# Antibody mutations against a Macrococcus toxin

The target is a toxin from Macrococcus, or possibly one domain of it: MPYGLSGLYLGNPNVILIKKKLPYKKSVEVLSEEIGHYFTSAGDITDYKKNAKQEAQARRKGYELIVNFDSLIEAWKFGIHNLYGMAEYFEVSQDFIMKSIDHLKQKYGLVVMHNNYRILLDPLNITQFHEVY

The starting antibody Fv, numbered sequentially along each chain, is: VH: DVQLQESGPSLVKPSQTLSLTCSVTGDSITSHFWSWIRKFPGNRLEYMGYVTHSGRTRYNPSLKSRISITRDTSKNQYYLDLNSVTTEDTATYYCANLAMDYWGQGTLVTVSA VL: DIVLTQSPATLSVTPGNSVSLSCRASQSVYFNLHWYQQKSHESPRLLIKAASDRVSGIPSRFSGSGSGTDFTLSINSVETEDFGMYFCQQDYDPSITFGGGTKLEIK

Computed backbone of the complex, before any changes:
Amino acid sequence: MPYGLSGLYLGNPNVILIKKKLPYKKSVEVLSEEIGHYFTSAGDITDYKKNAKQEAQARRKGYELIVNFDSLIEAWKFGIHNLYGMAEYFEVSQDFIMKSIDHLKQKYGLVVMHNNYRILLDPLNITQFHEVY
Amino acid sequence: DVQLQESGPSLVKPSQTLSLTCSVTGDSITSHFWSWIRKFPGNRLEYMGYVTHSGRTRYNPSLKSRISITRDTSKNQYYLDLNSVTTEDTATYYCANLAMDYWGQGTLVTVSA
Amino acid sequence: DIVLTQSPATLSVTPGNSVSLSCRASQSVYFNLHWYQQKSHESPRLLIKAASDRVSGIPSRFSGSGSGTDFTLSINSVETEDFGMYFCQQDYDPSITFGGGTKLEIK
């Protein structure tokens, strides 16, 4: 991988390069980031020397591929209520989880209503609301 | 409708391995994280550990050298092995999912010479 | 490990009266505090999750409150079926722990 990168997305022919022998959790994180480039690039982004803004956008989109409101609700239903459990459930680092949650806070605010659930993002808490009388 | 049922011996001698089975029906064992909990005489509950949906484990540090939680996805069962037991391991053992909204009935295991 | 201290150890109440059970954590567990009921010869039953979220099927006379280190389970108008043990449990720390329990008994 050039320039010390763990992964590189090639927009044509839509190829993701990952370092050989990268640890599994890190490979999941790298792949999610490179897939994020695919969905956030208006055009081909084949060289990581591109500006820091485009790299930051791809990284944030990659967070949402793994950690989003649907997957957070599913983890919560499993009984996963702490950072360590989230990391095990999503098979990523605790740092990735924290950054993913921070991204969601920045984009959506501290309280989100999603599919009959109220989601607090700081600290994380998910409550199912059921009915109106 | 998930149901859990513990099975195994009710009497184990000191220094032996306590081995229990939890049989799960109503859902696949790969759909949850699965736990073992025990209740000592005197109503003290202790969380023992869990196995993840992918087969990884986490154990209570106080038990870490003696405990093993494994599973058999083909039988839809998971297991507790507790090595080198003493009379202090006498307890009612429960299986449960990680959320602990599904529990087995519990099985009393007595450790006695 | 995070220690959960429940008080009182035993609480005697006449049916129809209301009670509050206390759980105090040795450090903040934020909202990651859950309440269980265990009657004689039964398995524990989850009542309240995440401090205040009553589980489906649990009577509305049960409610939970608190955050951080101080938590309360309230039972309004105790019924005879409510007597038994009550435990709090935290899963903020992956070393999951339970409180020592409160026995609710008839006065």
């Amino acid at each position: 991988m050039p320039y010390g990168l763990s992964g590189l997305y090639l927009g044509n022919p839509n190829v993701i390069l990952i370092k050989k022998k990268l640890p599994y959790k890190k490979s999941v994180e790298v792949l999610s980031e490179e897939i994020g480039h695919y969905f956030t690039s208006a055009g081909d982004i084949t060289d990581y020397k591109k500006n820091a803004k485009q790299e930051a956008q791809a990284r944030r989109k990659g967070y949402e591929l793994i950690v989003n409101f649907d997957s957070l609700i599913e983890a919560w239903k499993f009984g996963i209520h702490n950072l360590y459990g989230m990391a095990e459930y999503f098979e990523v680092s605790q740092d990735f989880i924290m950054k993913s949650i921070d991204h969601l806070k920045q984009k959506y605010g501290l309280v989100v209503m999603h599919n009959n659930y109220r989601i607090l993002l700081d600290p994380l808490n998910i409550t199912q609301f059921h009915e109106v009388y | 409708d998930v149901q859990l049922q513990e099975s195994g011996p009710s009497l184990v001698k000191p220094s032996q391995t306590l081995s229990l089975t939890c049989s799960v029906t109503g859902d696949s064992i790969t759909s949850h994280f699965w736990s073992w909990i025990r209740k000592f005489p005197g109503n003290r509950l202790e969380y023992m550990g869990y196995v993840t949906h992918s087969g990884r484990t986490r154990y209570n540090p106080s038990l870490k050298s003696r405990i093993s939680i494994t599973r058999d996805t083909s039988k839809n069962q998971y297991y507790l092995d507790l090595n080198s037991v003493t009379t202090e391991d006498t307890a009612t053992y429960y299986c449960a999912n990680l959320a602990m909204d599904y529990w087995g009935q519990g099985t009393l295991v007595t450790v006695s010479a | 490990d995070i220690v959960l201290t429940q008080s009182p150890a035993t609480l005697s109440v006449t049916p129809g009266n209301s009670v509050s059970l206390s759980c105090r954590a040795s450090q903040s567990v934020y909202f990651n505090l859950h309440w269980y009921q265990q009657k004689s010869h039964e398995s524990p039953r989850l009542l309240i999750k995440a401090a205040s979220d009553r589980v489906s099927g649990i009577p509305s006379r049960f409610s939970g409150s608190g955050s951080g280190t101080d938590f309360t389970l309230s039972i309004n108008s105790v019924e005879t079926e409510d007597f038994g043990m009550y435990f709090c449990q935290q899963d903020y720390d992956p070393s999951i722990t339970f409180g020592g329990g409160t026995k609710l008994e008839i006065k």

All structures here, and all gains, losses and ties in binding, are computed rather than measured.

## Step 1: heavy L98->F + light D53->E

Heavy L98->F + light D53->E is expected to help. In CDR-H3, the leucine touches target G79, whereas the larger phenylalanine lies against target I80, Y84 and G85. Glycine has no side chain, so G85 plausibly leaves room for a ring on the helix surface. In CDR-L2, light 53 trades contact with target T127 for a hydrogen bond to target N125.

Nearby, hydrogen bonds to target H81 disappear, and light D91 gains one to target N82. Neither mutation can take the credit alone, and both enter the current lead.

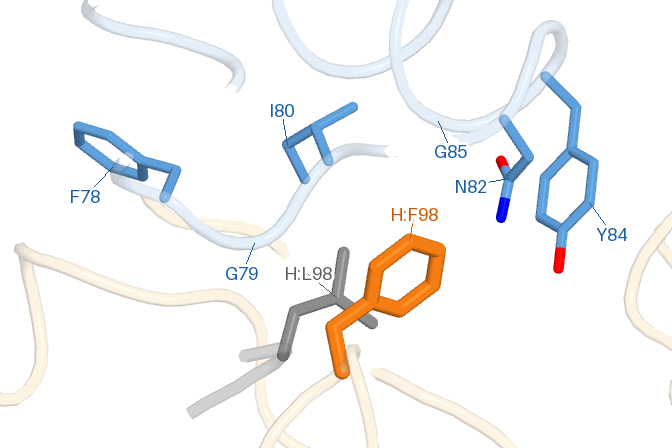
Heavy L98->F near target G79, I80, Y84 and G85, with the old side chain gray, the new one orange and target residues blue. Throughout, dashed lines are the polar contacts of just the one model drawn; the text follows the consensus of the predictions, so the two can differ.

## Step 2: light D93->L + light P94->A

Computed binding goes down sharply with light D93->L + light P94->A. In the current lead, light D93 only grazes target Y84, while light P94 rests against it. The variant cannot be placed reliably on the target. Losing proline's rigidity may loosen CDR-L3, though the aspartate could matter too.

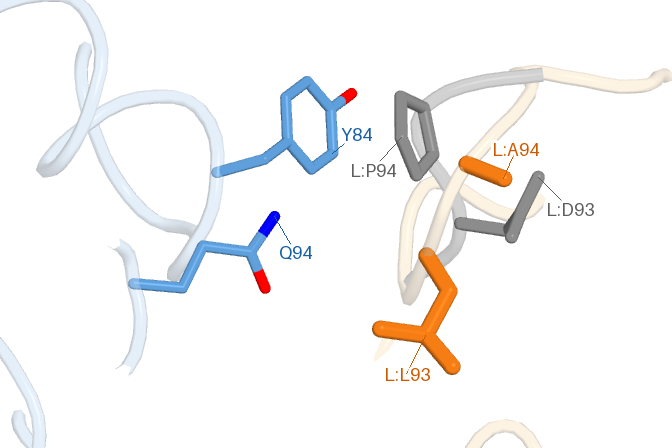
Light D93->L + light P94->A, laid onto the earlier pose near target Y84 and Q94.

## Step 3: heavy S54->D

Heavy S54->D is predicted to destabilize the complex. The CDR-H2 serine hydrogen-bonds to target E91, a loop residue, and with aspartate no dependable pose emerges. Repulsion between neighboring carboxylates is the likely cause.

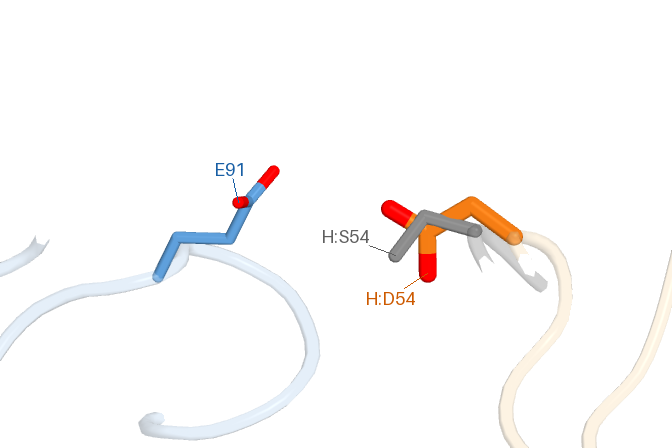
Heavy S54->D beside target E91.

## Step 4: light E53->R

With light E53->R, computed binding stays about the same. Both side chains hydrogen-bond to N125, on a target strand, and the variant adds contact between light K49 and target H81. Asparagine's amide can both donate and accept hydrogen bonds, which may explain why either charge suits it. The current lead keeps glutamate.

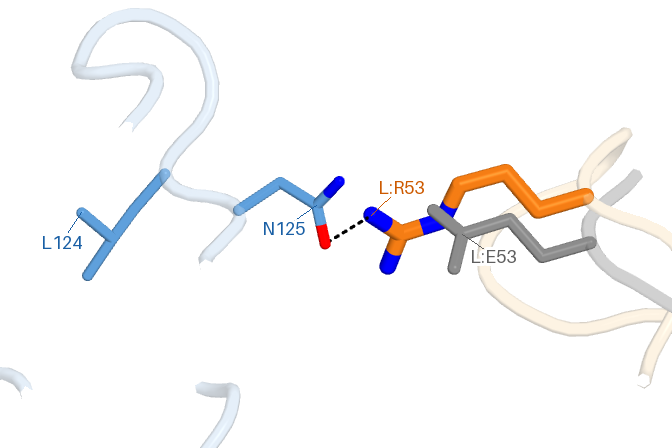
Light E53->R beside target L124 and N125.

## Step 5: light I96->D

Light I96->D is predicted to stabilize the complex. The CDR-L3 isoleucine simply touches target Y84, whereas aspartate hydrogen-bonds to it. A tyrosine offers a hydroxyl as well as a ring, and supplying a polar partner probably accounts for some of the gain. Elsewhere, heavy R56 gains a salt bridge to target E88, and light Y30 a hydrogen bond to target D122. The aspartate joins the current lead.

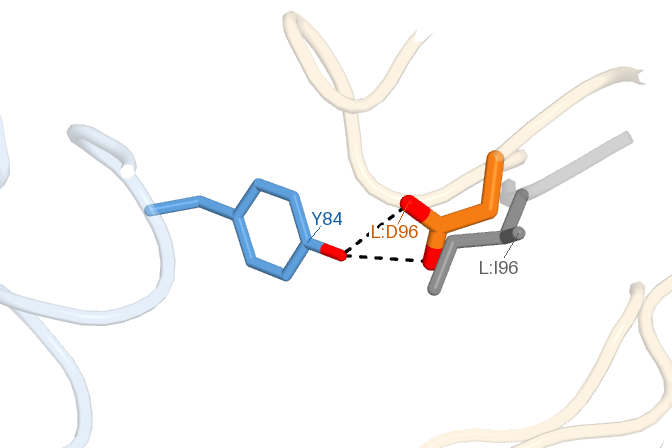
Light I96->D beside target Y84.

## Step 6: heavy F33->L + light D91->R + light Y92->Q

Heavy F33->L + light D91->R + light Y92->Q is expected to hurt badly. In the current lead, heavy F33 of CDR-H1 nestles against target I80, E88 and Y89. Light D91 hydrogen-bonds to target N82, and light Y92 only brushes target Y84. The variant's placement is uncertain. Removing a well-seated ring or replacing a short acid with a long base could each be responsible.

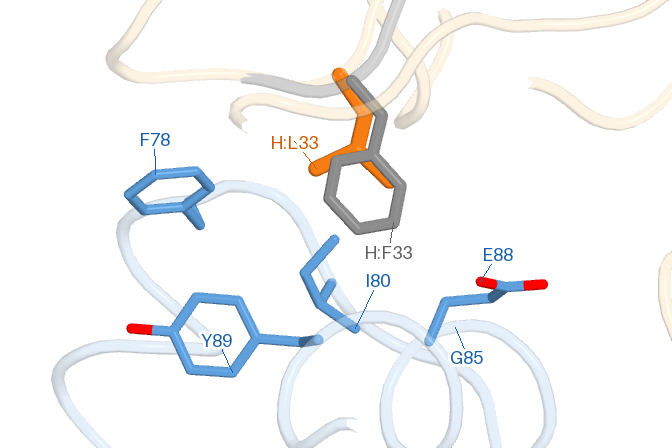
Heavy F33->L, laid onto the earlier pose near target I80, E88 and Y89.

## Step 7: light E53->S + light P94->R + light D96->G

Computed binding goes down for light E53->S + light P94->R + light D96->G. Arginine preserves the proline's contact with target Y84, but the serine and glycine make no lasting contact. The hydrogen bonds from light 53 to target N125 and from light 96 to target Y84 therefore vanish. Those losses plausibly contribute, as might heavy R58 coming close to the similarly charged target K25.

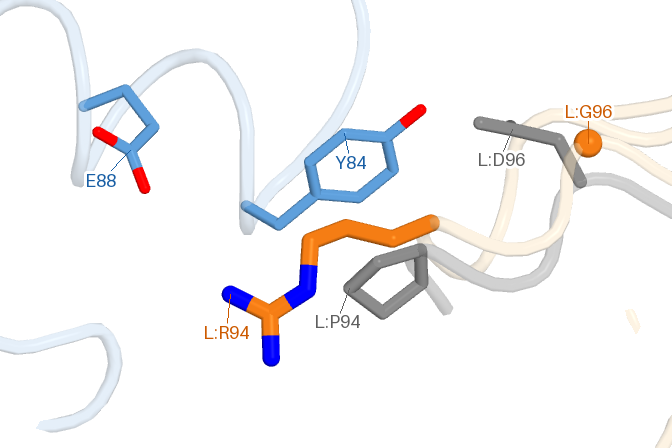
Light P94->R + light D96->G near target Y84 and E88.

## Step 8: heavy H53->T

Heavy H53->T is expected to hurt. Histidine and threonine at this CDR-H2 position both touch the helical target residues F78 and Y89, so the local partners do not explain the drop. A flat ring may cover these aromatics better than a small branched side chain. The hydrogen bond from light Y30 to target D122 is also lost.

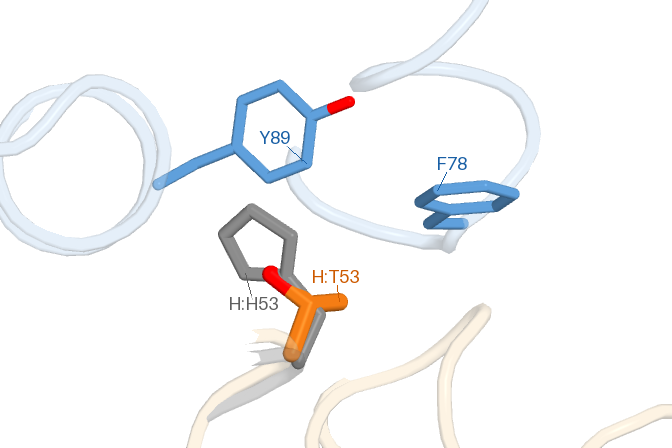
Heavy H53->T near target F78 and Y89, with the old binder laid onto the new pose.

## Step 9: heavy F33->H + light D91->N

Heavy F33->H + light D91->N is predicted to destabilize the complex severely. These modest-looking swaps leave no trustworthy pose. Histidine is smaller and more polar than phenylalanine, perhaps a poor match for target I80 and Y89. Asparagine removes the charge from the side chain that hydrogen-bonds to target N82. Step 6 also alters both positions, so their contributions remain entangled.

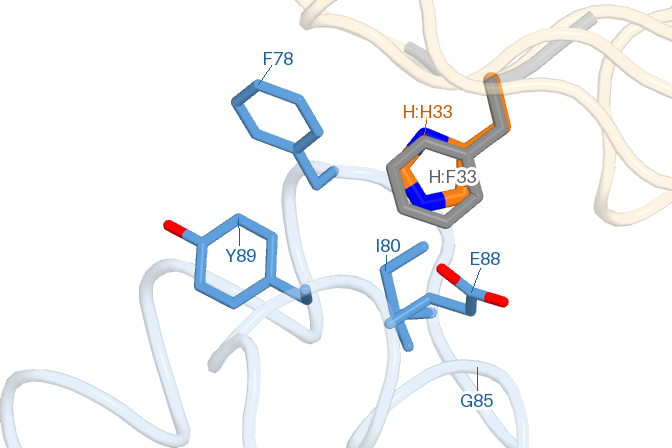
Heavy F33->H, laid onto the earlier pose near target I80, E88 and Y89.

## Step 10: heavy Y50->I + heavy R56->Y + light P94->V

With heavy Y50->I + heavy R56->Y + light P94->V, computed binding goes down steeply. In the current lead, heavy Y50 touches target Y84 and hydrogen-bonds to target E88. Heavy R56 forms salt bridges with target E88 and E91, and light P94 leans on target Y84. The variant has no well-defined pose. Removing both a hydroxyl and a positive charge from CDR-H2 probably leaves the acidic patch poorly matched, although the proline's loss may add to the damage.

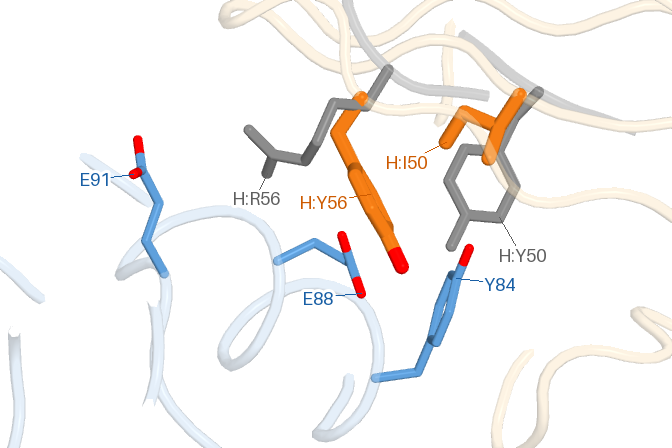
Heavy Y50->I + heavy R56->Y near target Y84, E88 and E91.

## Step 11: heavy F33->Y + heavy F98->P

Heavy F33->Y + heavy F98->P is expected to hurt a great deal. The original rings flank target I80, with heavy F33 also reaching target E88 and Y89, and heavy F98 reaching target Y84 and G85. How the variant would sit is unclear. An added hydroxyl may crowd one site, while proline removes an aromatic surface from the other and constrains the backbone.

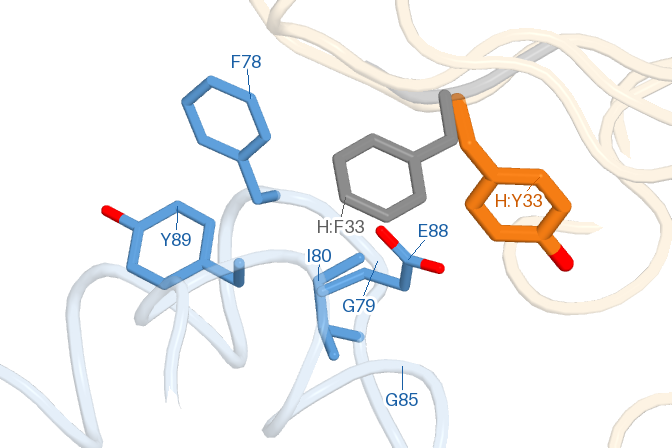
Heavy F33->Y, laid onto the earlier pose near target I80, E88 and Y89.

## Step 12: heavy F98->Y

Computed binding goes down with heavy F98->Y. Tyrosine keeps the contacts with target I80, Y84 and G85 and adds a hydrogen bond to target N82. However, the pose shifts, breaking the hydrogen bonds from light Y30 to target D122 and from light E53 to target N125. Accommodating the hydroxyl seems to cost more than its new bond returns.

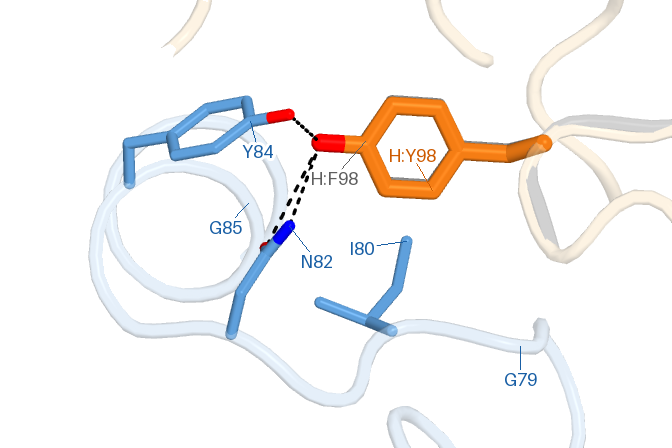
Heavy F98->Y near target I80, N82, Y84 and G85, with the old binder laid onto the new pose.

## Step 13: heavy S54->K + light Y30->S + light S95->P

Heavy S54->K + light Y30->S + light S95->P is predicted to stabilize the complex. Heavy S54 by now only skims target E91, whereas lysine forms a salt bridge with it. Together with step 3, this suggests a preference for positive charge here, though the lysine is not tested alone.

In CDR-L1, light 30 gives up its hydrogen bond to target D122 and its contact with target P123, so these appear dispensable. Light 95 makes no persistent contact before or after, although proline might stiffen CDR-L3. All three mutations enter the current lead.

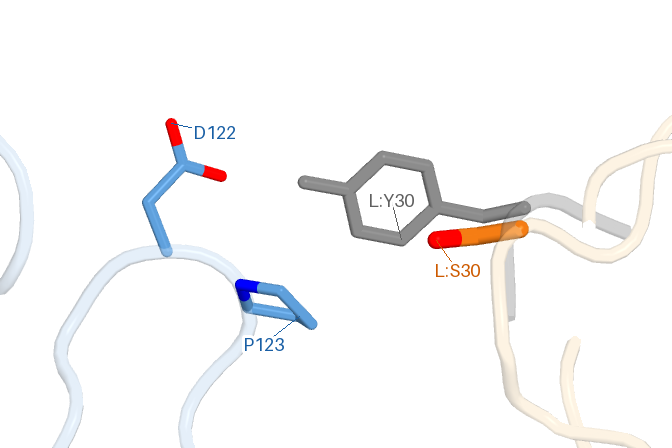
Light Y30->S near target D122 and P123.

## Step 14: heavy F98->P

Heavy F98->P is predicted to destabilize the complex greatly. Proline loses the ring's contacts with target I80, Y84 and G85. Heavy M100 gains contact with target G79, but heavy Y50 and R56 lose their polar bonds to target E88. The phenylalanine thus seems to help seat CDR-H2 as well. This mutation could by itself explain step 11, leaving the effect of heavy F33->Y unknown.

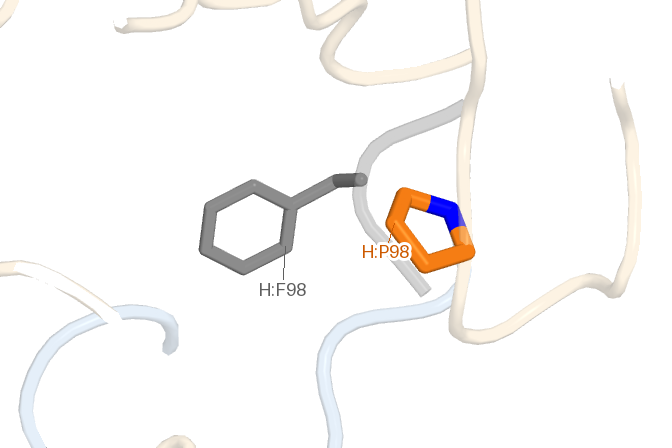
Heavy F98->P, with the old binder laid onto the new pose and no target residue close enough to be drawn.

## What this target wants from a binder

The best design overall comes from step 13 and carries heavy S54->K + L98->F and light Y30->S + D53->E + S95->P + I96->D. Its computed binding is far better than the starting antibody's, with moderate confidence in the modelled interface.

Its sequence is: VH: DVQLQESGPSLVKPSQTLSLTCSVTGDSITSHFWSWIRKFPGNRLEYMGYVTHKGRTRYNPSLKSRISITRDTSKNQYYLDLNSVTTEDTATYYCANFAMDYWGQGTLVTVSA VL: DIVLTQSPATLSVTPGNSVSLSCRASQSVSFNLHWYQQKSHESPRLLIKAASERVSGIPSRFSGSGSGTDFTLSINSVETEDFGMYFCQQDYDPPDTFGGGTKLEIK

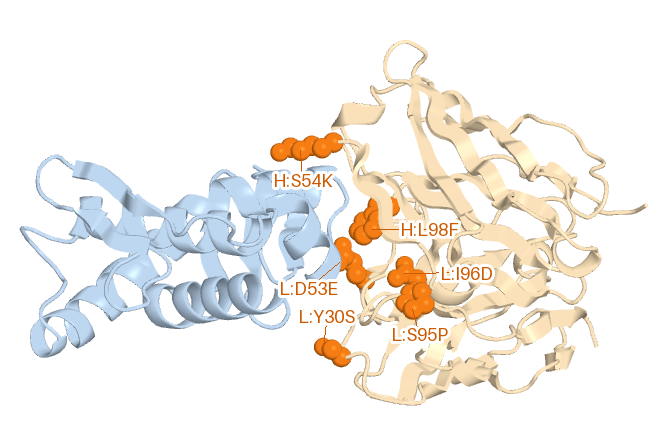
The whole final complex, with the target pale blue, the binder pale orange and side chains that differ from the start as orange spheres.

The predictions favor rings over the target surface formed by F78, I80, Y84, G85 and Y89. Phenylalanine at heavy 98 does better than tyrosine or proline, and histidine at heavy 53 does better than threonine. Heavy F33 also looks worth keeping, though it is only ever changed alongside other residues.

Around target E88 and E91, they favor positive charges and hydrogen-bond donors: heavy K54, R56 and Y50. On the light chain, they favor D96 as a polar partner for target Y84, while either glutamate or arginine at light 53 serves target N125. Light D91 against target N82 and light P94 against target Y84 have support only from combined mutations.

The predictions argue against an acid beside target E91, stripping polar partners from target E88, and any change at heavy 98 that unsettles the pose, even one that adds a hydrogen bond.